The target is large ribosomal subunit protein bL21.

Target sequence: MKKAVIVSGGHQFIVSEKETLKVDLVGDKKTLKFEPLMIIDGDNVKVGTPVVKDAVVEAKVIEESVKDDKVTSIRYKAKKRVNKKRGHRQQHSVIQITKIG

Starting antibody Fv, numbered sequentially along each chain: VH: QVQLVQSGAEVKKPGASVKVSCKASGYTLTNHNLHWVRQAPGQGLEWMGRINPYDGDAKYAPRLQDRVTMTRDTSTSTVYMELSSLRSEDTAVYYCARLLKALPQYWGQGTTVTVSS VL: DVVMTQSPLSLPVTLGQPASISCKSSQSLEWSKGFVFLNWFQQRPGQSPRRLIYEMTNRDSGVPDRFSGSGSGTDFTLKISRVEAEDVGVYYCMQGLYSPDTFGQGTRLEIK

Structure prediction before any mutation:
């Protein structure tokens, strides 16, 4: 299965086609293109300098902006008892990888 | 259960403005974008724009962007659509909707706006 | 803007018979191979619109399997295999690839 390393919002992700991931807000876009840092195709690894110039990773934006639910609020509350607002959540976009290559 | 409840019908004269409200319940308003879609009598649906209620960021259809403003009040879980410089062709039913690509959608009941002299 | 053109605009159908609604877009709605940004909506008399099909072929939850979508990048079809009385209403296609989102003119399905 072909994989790629992409950067979104300053974070790196190892992705496969059809994978859904949460990323920092991408704005009012419906589709995205990334220049990958790395392509992993079985035993063959192509590493960019800094990007793999002849490769592209395409994605669709499933949700432009959502906030996380409080699904881990008990665990999150315990870790944040010291000084933070309970249940604070950042917005993110939800994207799906549509093509690597 | 998710509900979107809109303000009542309005009758306006040409050149006036109208502000339609959409109150969300059953979910946290700021978690999802809300869209506005209108439907003139005997006509199809027209997307007007959407608002991100978290920060108030809005995007409008180019045909309407000079006349439409979308705002929100998170304390009342309400978004607003204001359309200015009304014309007779703005007579329509106006809907707010939570439009998600792969998850269930929710629509308000609609607000009839009639523009007549 | 992407123009969505439906045919027919009026569709009288006998109960239990199939119905087919066509929609054509002015630009391809395909993103990457196999991803098509075409939706179908139903609006029953006196009700708000309801999405039936997303991404050309996927039925929303609760939509009967007598509804199906098919097509290419610019030509799309909604089929109802056996029309029931509850299917009366107006059907719209909608594209979601290009901003702004745009709808077809609608097809009014009636029982004759």
């Amino acid at each position: 299965m072909k994989k790629a390393v992409i950067v979104s919002g300053g974070h790196q992700f190892i992705v496969s086609e059809k994978e859904t991931l949460k990323v920092d807000l991408v704005g009012d876009k419906k589709t995205l293109k990334f220049e990958p840092l790395m392509i992993i195709d079985g035993d063959n690894v192509k590493v960019g300098t800094p990007v793999v110039k002849d490769a592209v990773v395409e994605a669709k934006v499933i949700e432009e902006s959502v906030k996380d639910d409080k699904v881990t609020s008990i665990r999150y509350k315990a870790k944040k008892r010291v000084n933070k607002k309970r249940g604070h959540r950042q917005q993110h976009s939800v994207i799906q990888i549509t093509k690597i290559g | 259960q998710v509900q979107l409840v809109q303000s009542g019908a309005e009758v306006k004269k040409p050149g006036a403005s109208v502000k339609v409200s959409c109150k969300a319940s059953g979910y946290t308003l700021t978690n999802h974008n809300l869209h506005w879609v209108r439907q003139a009598p005997g006509q199809g649906l027209e997307w007007m724009g959407r608002i991100n209620p978290y920060d108030g960021d809005a995007k409008y259809a180019p045909r309407l962007q000079d006349r439409v403003t979308m705002t929100r009040d998170t304390s009342t879980s309400t978004v607003y659509m204001e359309l200015s410089s009304l014309r007779s062709e703005d007579t329509a039913v106006y809907y707010c909707a939570r439009l998600l690509k792969a998850l269930p959608q929710y629509w308000g009941q609609g607000t009839t706006v009639t523009v007549s002299s | 803007d992407v123009v969505m053109t439906q045919s027919p605009l009026s569709l009288p159908v006998t109960l239990g018979q199939p119905a087919s609604i066509s929609c054509k877009s002015s630009q391809s709605l395909e993103w990457s191979k196999g991803f098509v940004f075409l939706n179908w909506f139903q609006q029953r008399p006196g009700q708000s619109p309801r999405r039936l099909i997303y991404e050309m072929t996927n039925r929303d939850s609760g939509v009967p399997d007598r509804f199906s979508g098919s097509g290419s990048g610019t030509d799309f079809t909604l089929k109802i295999s056996r029309v029931e009385a509850e299917d009366v209403g107006v059907y719209y296609c909608m594209q979601g690839l290009y901003s702004p989102d745009t709808f077809g003119q609608g097809t009014r399905l009636e029982i004759k």

All structures and binding changes described here are computational predictions, not experimental observations.

## Step 1

Q: With VH K101→L and VL S99→R, does the antibody bind more tightly or more loosely than the starting design?

A: More tightly, by prediction, so this variant becomes the template, the best design so far. VH L101 keeps the contact with target I62 and adds K60. VL S99 only grazes target K30, whereas arginine lies against it, despite their like charges, and forms a salt bridge with target D28. Either substitution could account for the gain.

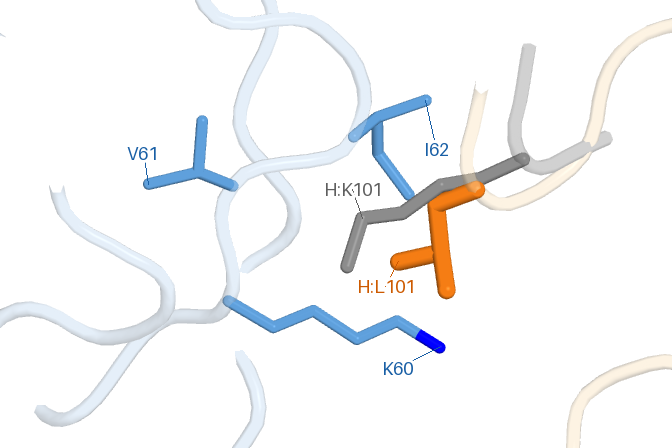
VH K101→L, with the old side chain in gray, the new one in orange and target K60, V61 and I62 in blue. These views use one predicted model apiece and draw its polar contacts as dashes; the text counts only contacts that most of the models share.

## Step 2

Q: Is VH L100→D affinity-enhancing, affinity-reducing or affinity-neutral?

A: About neutral in the model, and the template stays. Both side chains touch target E63, but aspartate brings a like charge close, and VH H32 loses its hydrogen bond to that glutamate. New contacts may compensate: VH N33, Y54 and L103 meet target E64, L25 and E63, respectively.

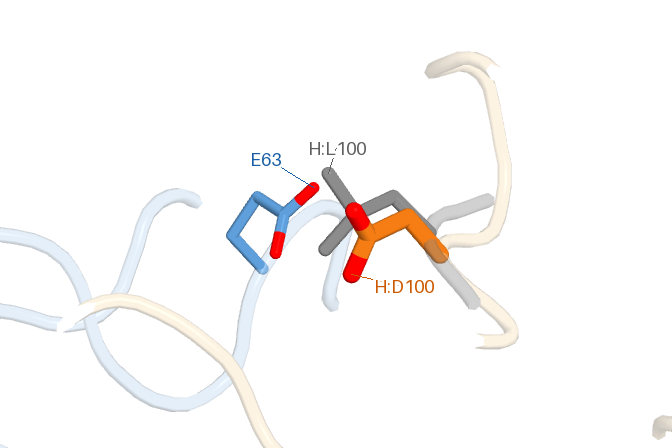
VH L100→D beside target E63.

## Step 3

Q: Should VH T30→Q, VH K59→Q and VL S32→K go into affinity maturation together?

A: No; predicted binding is far worse. In the template, VH T30 skims target K67 and Q91, VH K59 rests against target D28, and VL S32 hydrogen-bonds to target E58 and T98. The variant cannot be placed reliably. Lysine may be too long for the serine's site, but its effect is not isolated.

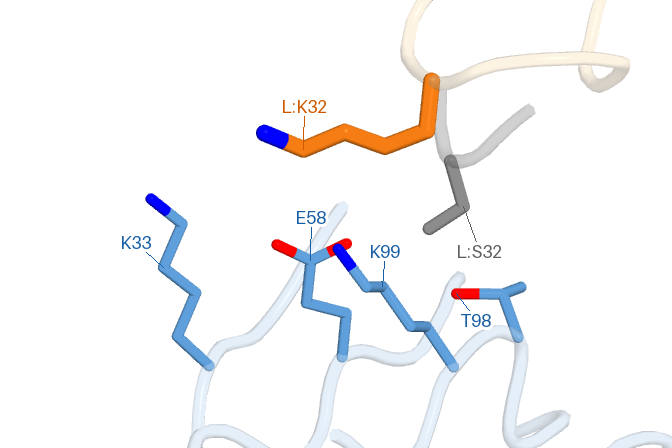
VL S32→K with target K33, E58, T98 and K99.

## Step 4

Q: Do VL W31→D and VL F35→Y tighten or loosen binding?

A: They are predicted to loosen it greatly and are dropped. VL W31 lies across target T31, K33, E58 and T98, hydrogen-bonding to T98 and the A59 backbone. VL F35 touches target K60 and T98. No dependable structure emerges, but replacing a broad ring with a small acid near target E58 seems the likelier cause.

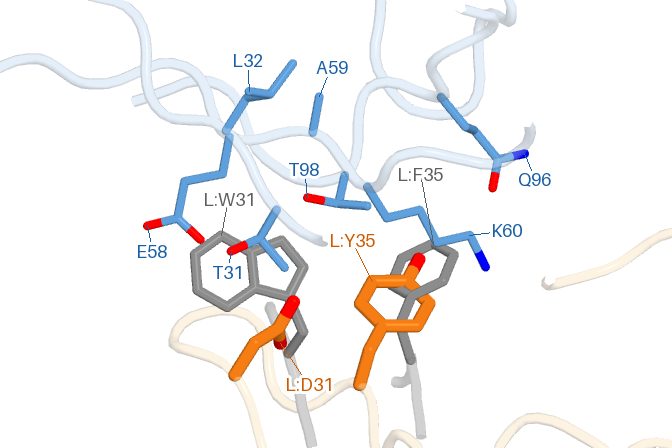
VL W31→D and F35→Y with target T31, E58, A59, K60 and T98.

## Step 5

Q: How would you categorise the effect of VH N31→Y plus VL W31→Q on affinity?

A: Strongly affinity-reducing, as computed; neither is kept. VH N31 bonds to target K67 backbone to backbone, which another residue could in principle do too. The broad contacts of VL W31 depend on its side chain, making its loss the stronger suspect, although the variant's arrangement is uncertain.

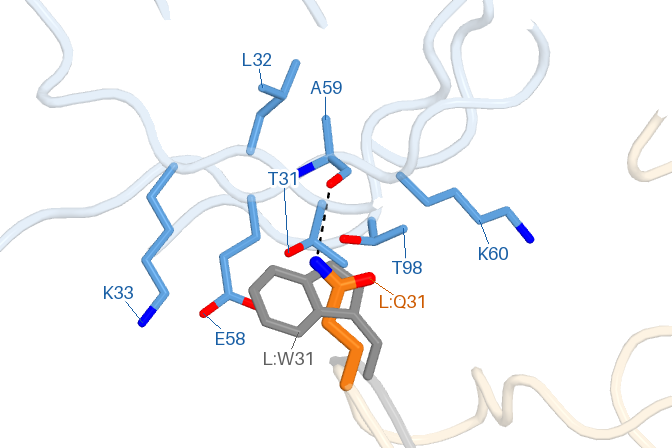
VL W31→Q with target T31, K33, E58, A59 and T98.

## Step 6

Q: Does VL S32→E belong in a maturation round?

A: No; it is expected to undermine binding. Serine's small hydroxyl hydrogen-bonds to target E58 and T98. Glutamate is longer and would put negative charge beside E58, so crowding and repulsion are plausible, though the model gives no trustworthy geometry to check.

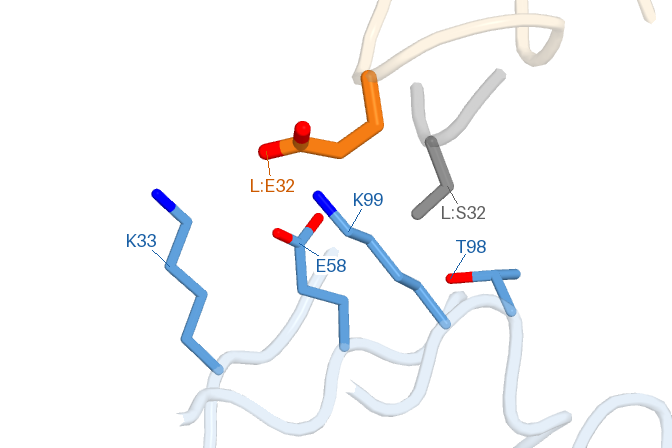
VL S32→E with target K33, E58, T98 and K99.

## Step 7

Q: Does the VH R50→N variant hold the target more or less tightly than the template?

A: Less tightly, the model predicts, so arginine stays. VH R50 forms salt bridges with target D28 and E64, while asparagine offers only a hydrogen bond to E64. VL R99 gains a bridge to target E64, and VH D57 no longer sits close to that like charge, but these shifts apparently cannot replace the lost positive charge.

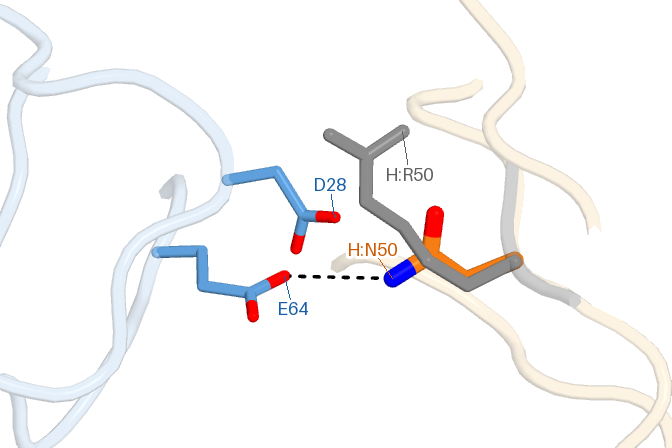
VH R50→N with target D28 and E64.

## Step 8

Q: Taken together, are VL S32→I, F35→H and R99→Y enhancing, reducing or neutral for affinity?

A: Sharply reducing, by prediction, and all are discarded. Isoleucine lacks the hydroxyl that bonds to target E58 and T98, histidine offers target K60 a smaller, more polar ring, and tyrosine cannot form a salt bridge with target D28. The complex is too uncertain to show which matters most.

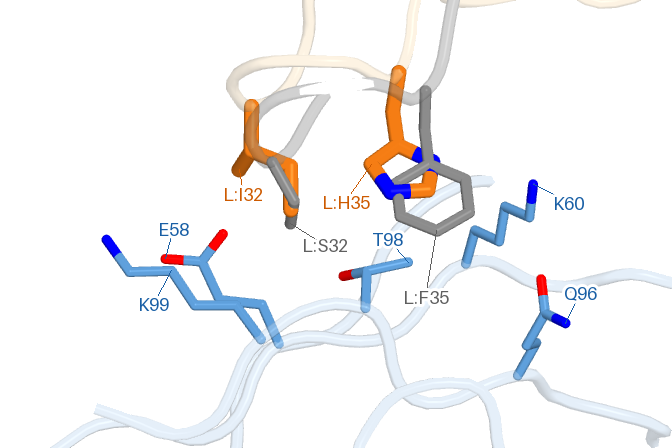
VL S32→I and F35→H with target E58, K60 and T98.

## Step 9

Q: Should VL W31→Y be carried into maturation?

A: No; modelled binding falls steeply, with no reliable placement on the target. This lone substitution suggests that an aromatic ring is not enough. Tyrosine probably cannot reproduce both tryptophan's coverage of target T31, K33, E58 and T98 and its hydrogen bonding.

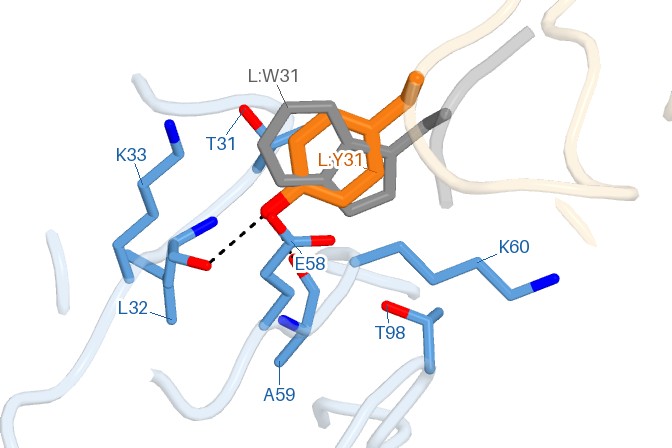
VL W31→Y with target T31, K33, E58, A59 and T98.

## Step 10

Q: Is binding tighter or looser with VL R99→D?

A: Much looser in the prediction, so the template stands. Arginine pairs with target D28 and leans on K30. Aspartate would shorten that reach and face D28 with a like charge, a likely explanation even though the new contacts cannot be determined.

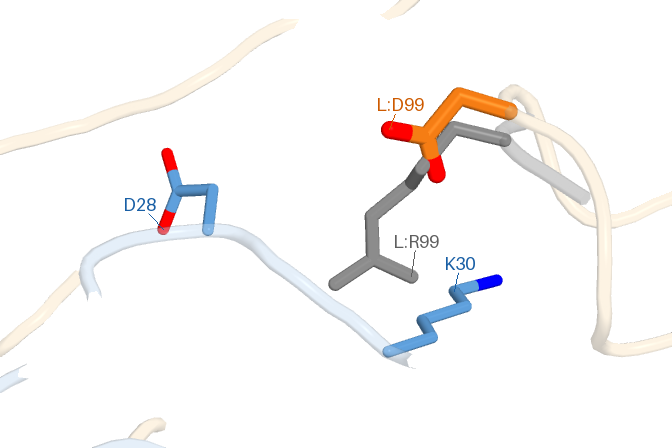
VL R99→D with target D28 and K30.

## Step 11

Q: Which affinity category fits VL L97→Y with VL R99→S?

A: Strongly reducing, as modelled; neither goes forward. Serine gives up the salt bridge to target D28, while tyrosine adds bulk where VL L97 only brushes target K30 and T31. The binding mode is unresolved. Since the starting design docks with VL S99, the tyrosine may share responsibility.

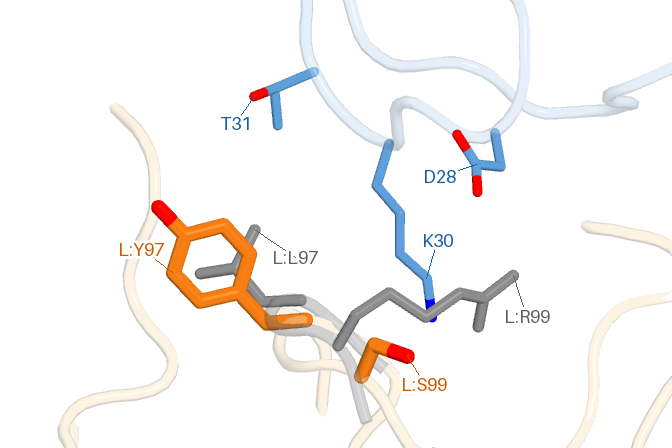
VL L97→Y and R99→S with target D28, K30 and T31.

## Step 12

Q: Should a maturation round include VH N33→S?

A: It is optional; predicted binding is about the same, and the template keeps asparagine. Both small polar side chains hydrogen-bond to target E64, which may explain the tolerance. VH N52 loses its hydrogen bond to target S65 at little apparent cost.

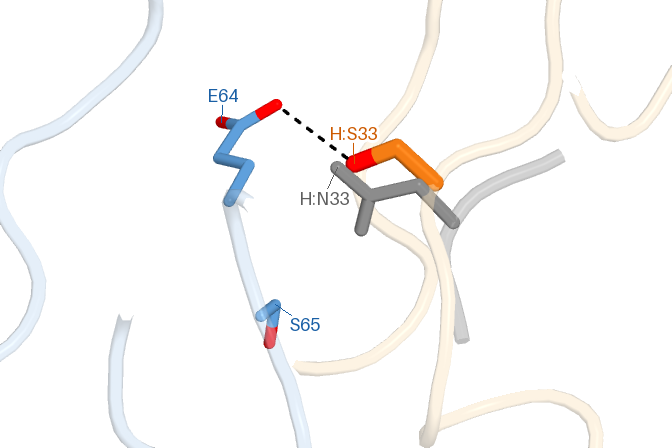
VH N33→S with target E64 and S65.

## Step 13

Q: Do VH T30→Y, VH K59→R and VL W31→H give tighter or looser binding?

A: Looser, according to the model, and none is retained. VH Y30 settles against target K67, and VH R59 adds a salt bridge to target D28. VL H31 still touches target T31 and E58 and bonds to T98, but loses K33 and the A59 backbone bond. Those losses seem to outweigh the VH gains.

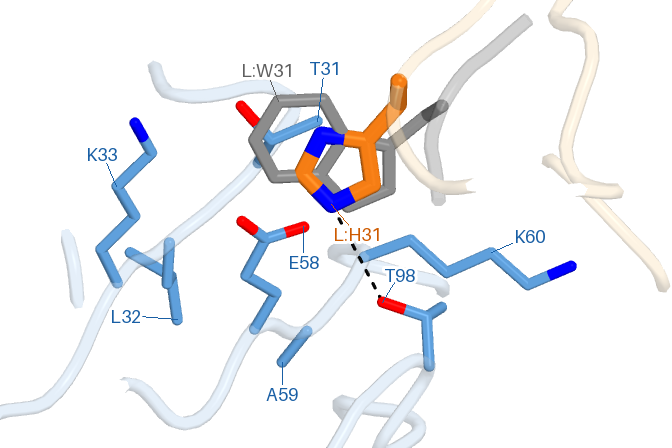
VL W31→H with target T31, K33, E58, A59 and T98.

## Step 14

Q: Does VL S32→K with VL R99→E enhance affinity, reduce it or leave it unchanged?

A: Computed affinity drops greatly, and the pair is set aside. No credible complex results. Lysine may disrupt the serine's close bonding to target E58 and T98, while glutamate would turn attraction to target D28 into repulsion.

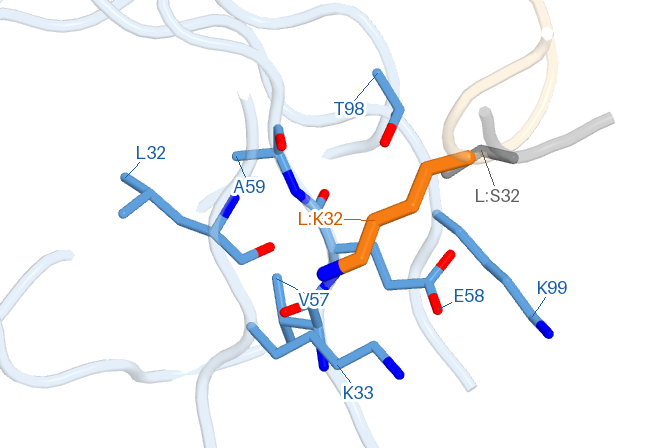
VL S32→K overlaid on the template's pose, with target K33, E58 and T98.

## Step 15

Q: Should VL F35→Y, on its own, go into maturation?

A: Yes; it is predicted to boost binding and joins the template. Both rings rest against target K60 and T98, so the contacts do not explain the gain. The result does suggest that VL W31→D drives the loss in step 4.

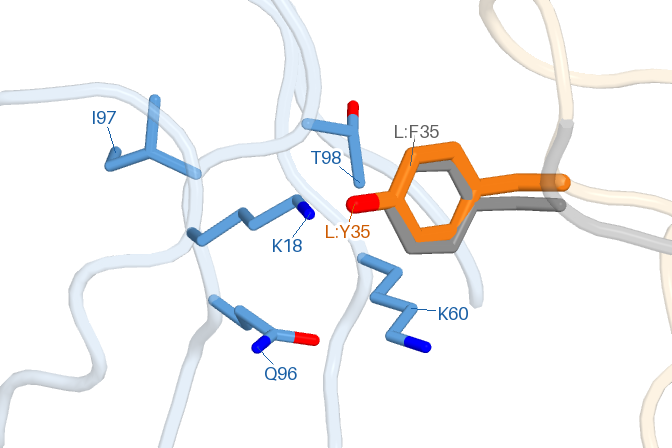
VL F35→Y with target K18, K60, Q96 and T98.

## Step 16

Q: With VH N52→R, VH L101→K and VL G96→D, is binding tighter or looser than the template's?

A: Tighter, by prediction, and all three enter the template. VH R52 trades hydrogen bonds to target S65 and Q91 for a salt bridge with E64, while still touching S65. VH K101 keeps contact with target I62 but loses the backbone bond to it and the K60 contact. VL D96 retains glycine's backbone hydrogen bond to target K30.

Elsewhere, the VH T30 backbone bonds to target Q91, VH R50 gains a salt bridge to target D28, and VH Y54 leaves target K67. Better charge pairing may explain the gain, but no substitution is isolated.

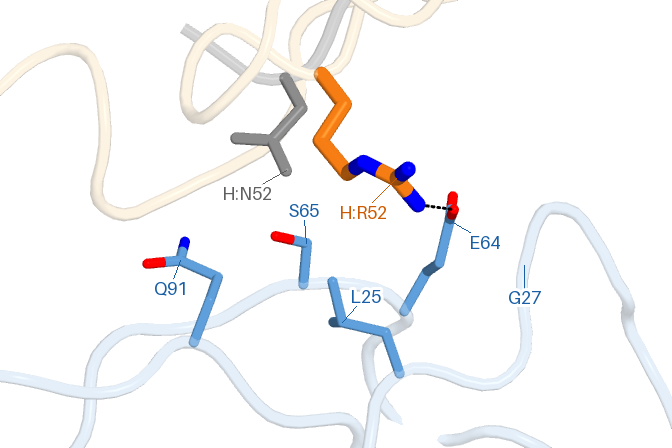
VH N52→R with target L25, E64, S65 and Q91.

## What the predictions favor

The best design overall carries VH N52→R and VL F35→Y, G96→D and S99→R, with VH 101 back to lysine. It is predicted to bind far better than the start, through a confidently modelled interface.

Final sequence: VH: QVQLVQSGAEVKKPGASVKVSCKASGYTLTNHNLHWVRQAPGQGLEWMGRIRPYDGDAKYAPRLQDRVTMTRDTSTSTVYMELSSLRSEDTAVYYCARLLKALPQYWGQGTTVTVSS VL: DVVMTQSPLSLPVTLGQPASISCKSSQSLEWSKGYVFLNWFQQRPGQSPRRLIYEMTNRDSGVPDRFSGSGSGTDFTLKISRVEAEDVGVYYCMQDLYRPDTFGQGTRLEIK

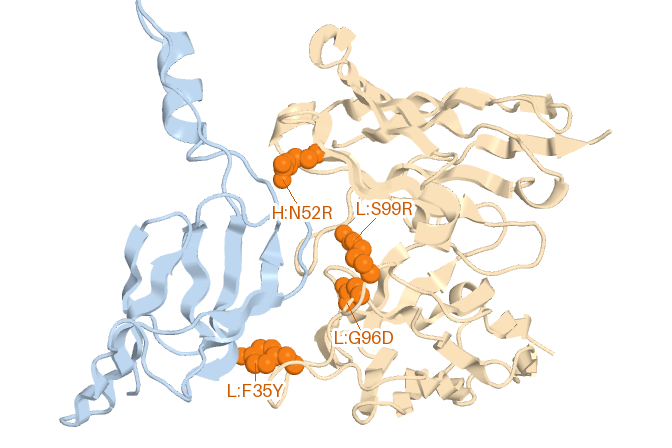
The final complex, with the target in pale blue, the binder in pale orange and side chains that differ from the start as orange spheres.

Against the target strands bearing T31, E58, K60 and T98, the predictions favor tryptophan at VL 31, a small hydrogen-bonding serine at VL 32 and tyrosine at VL 35. Around target D28 and E64, they favor arginine at VH 50 and VL 99, and probably at VH 52, which changes only in combination. The acidic VL E55 and D101 pair with target K60 and K30, though neither is varied.

VH 33 tolerates serine, and VH 100 tolerates aspartate. The predictions argue against smaller side chains at VL 31, bulky or charged ones at VL 32, acids at VL 99 and loss of the positive charge at VH 50.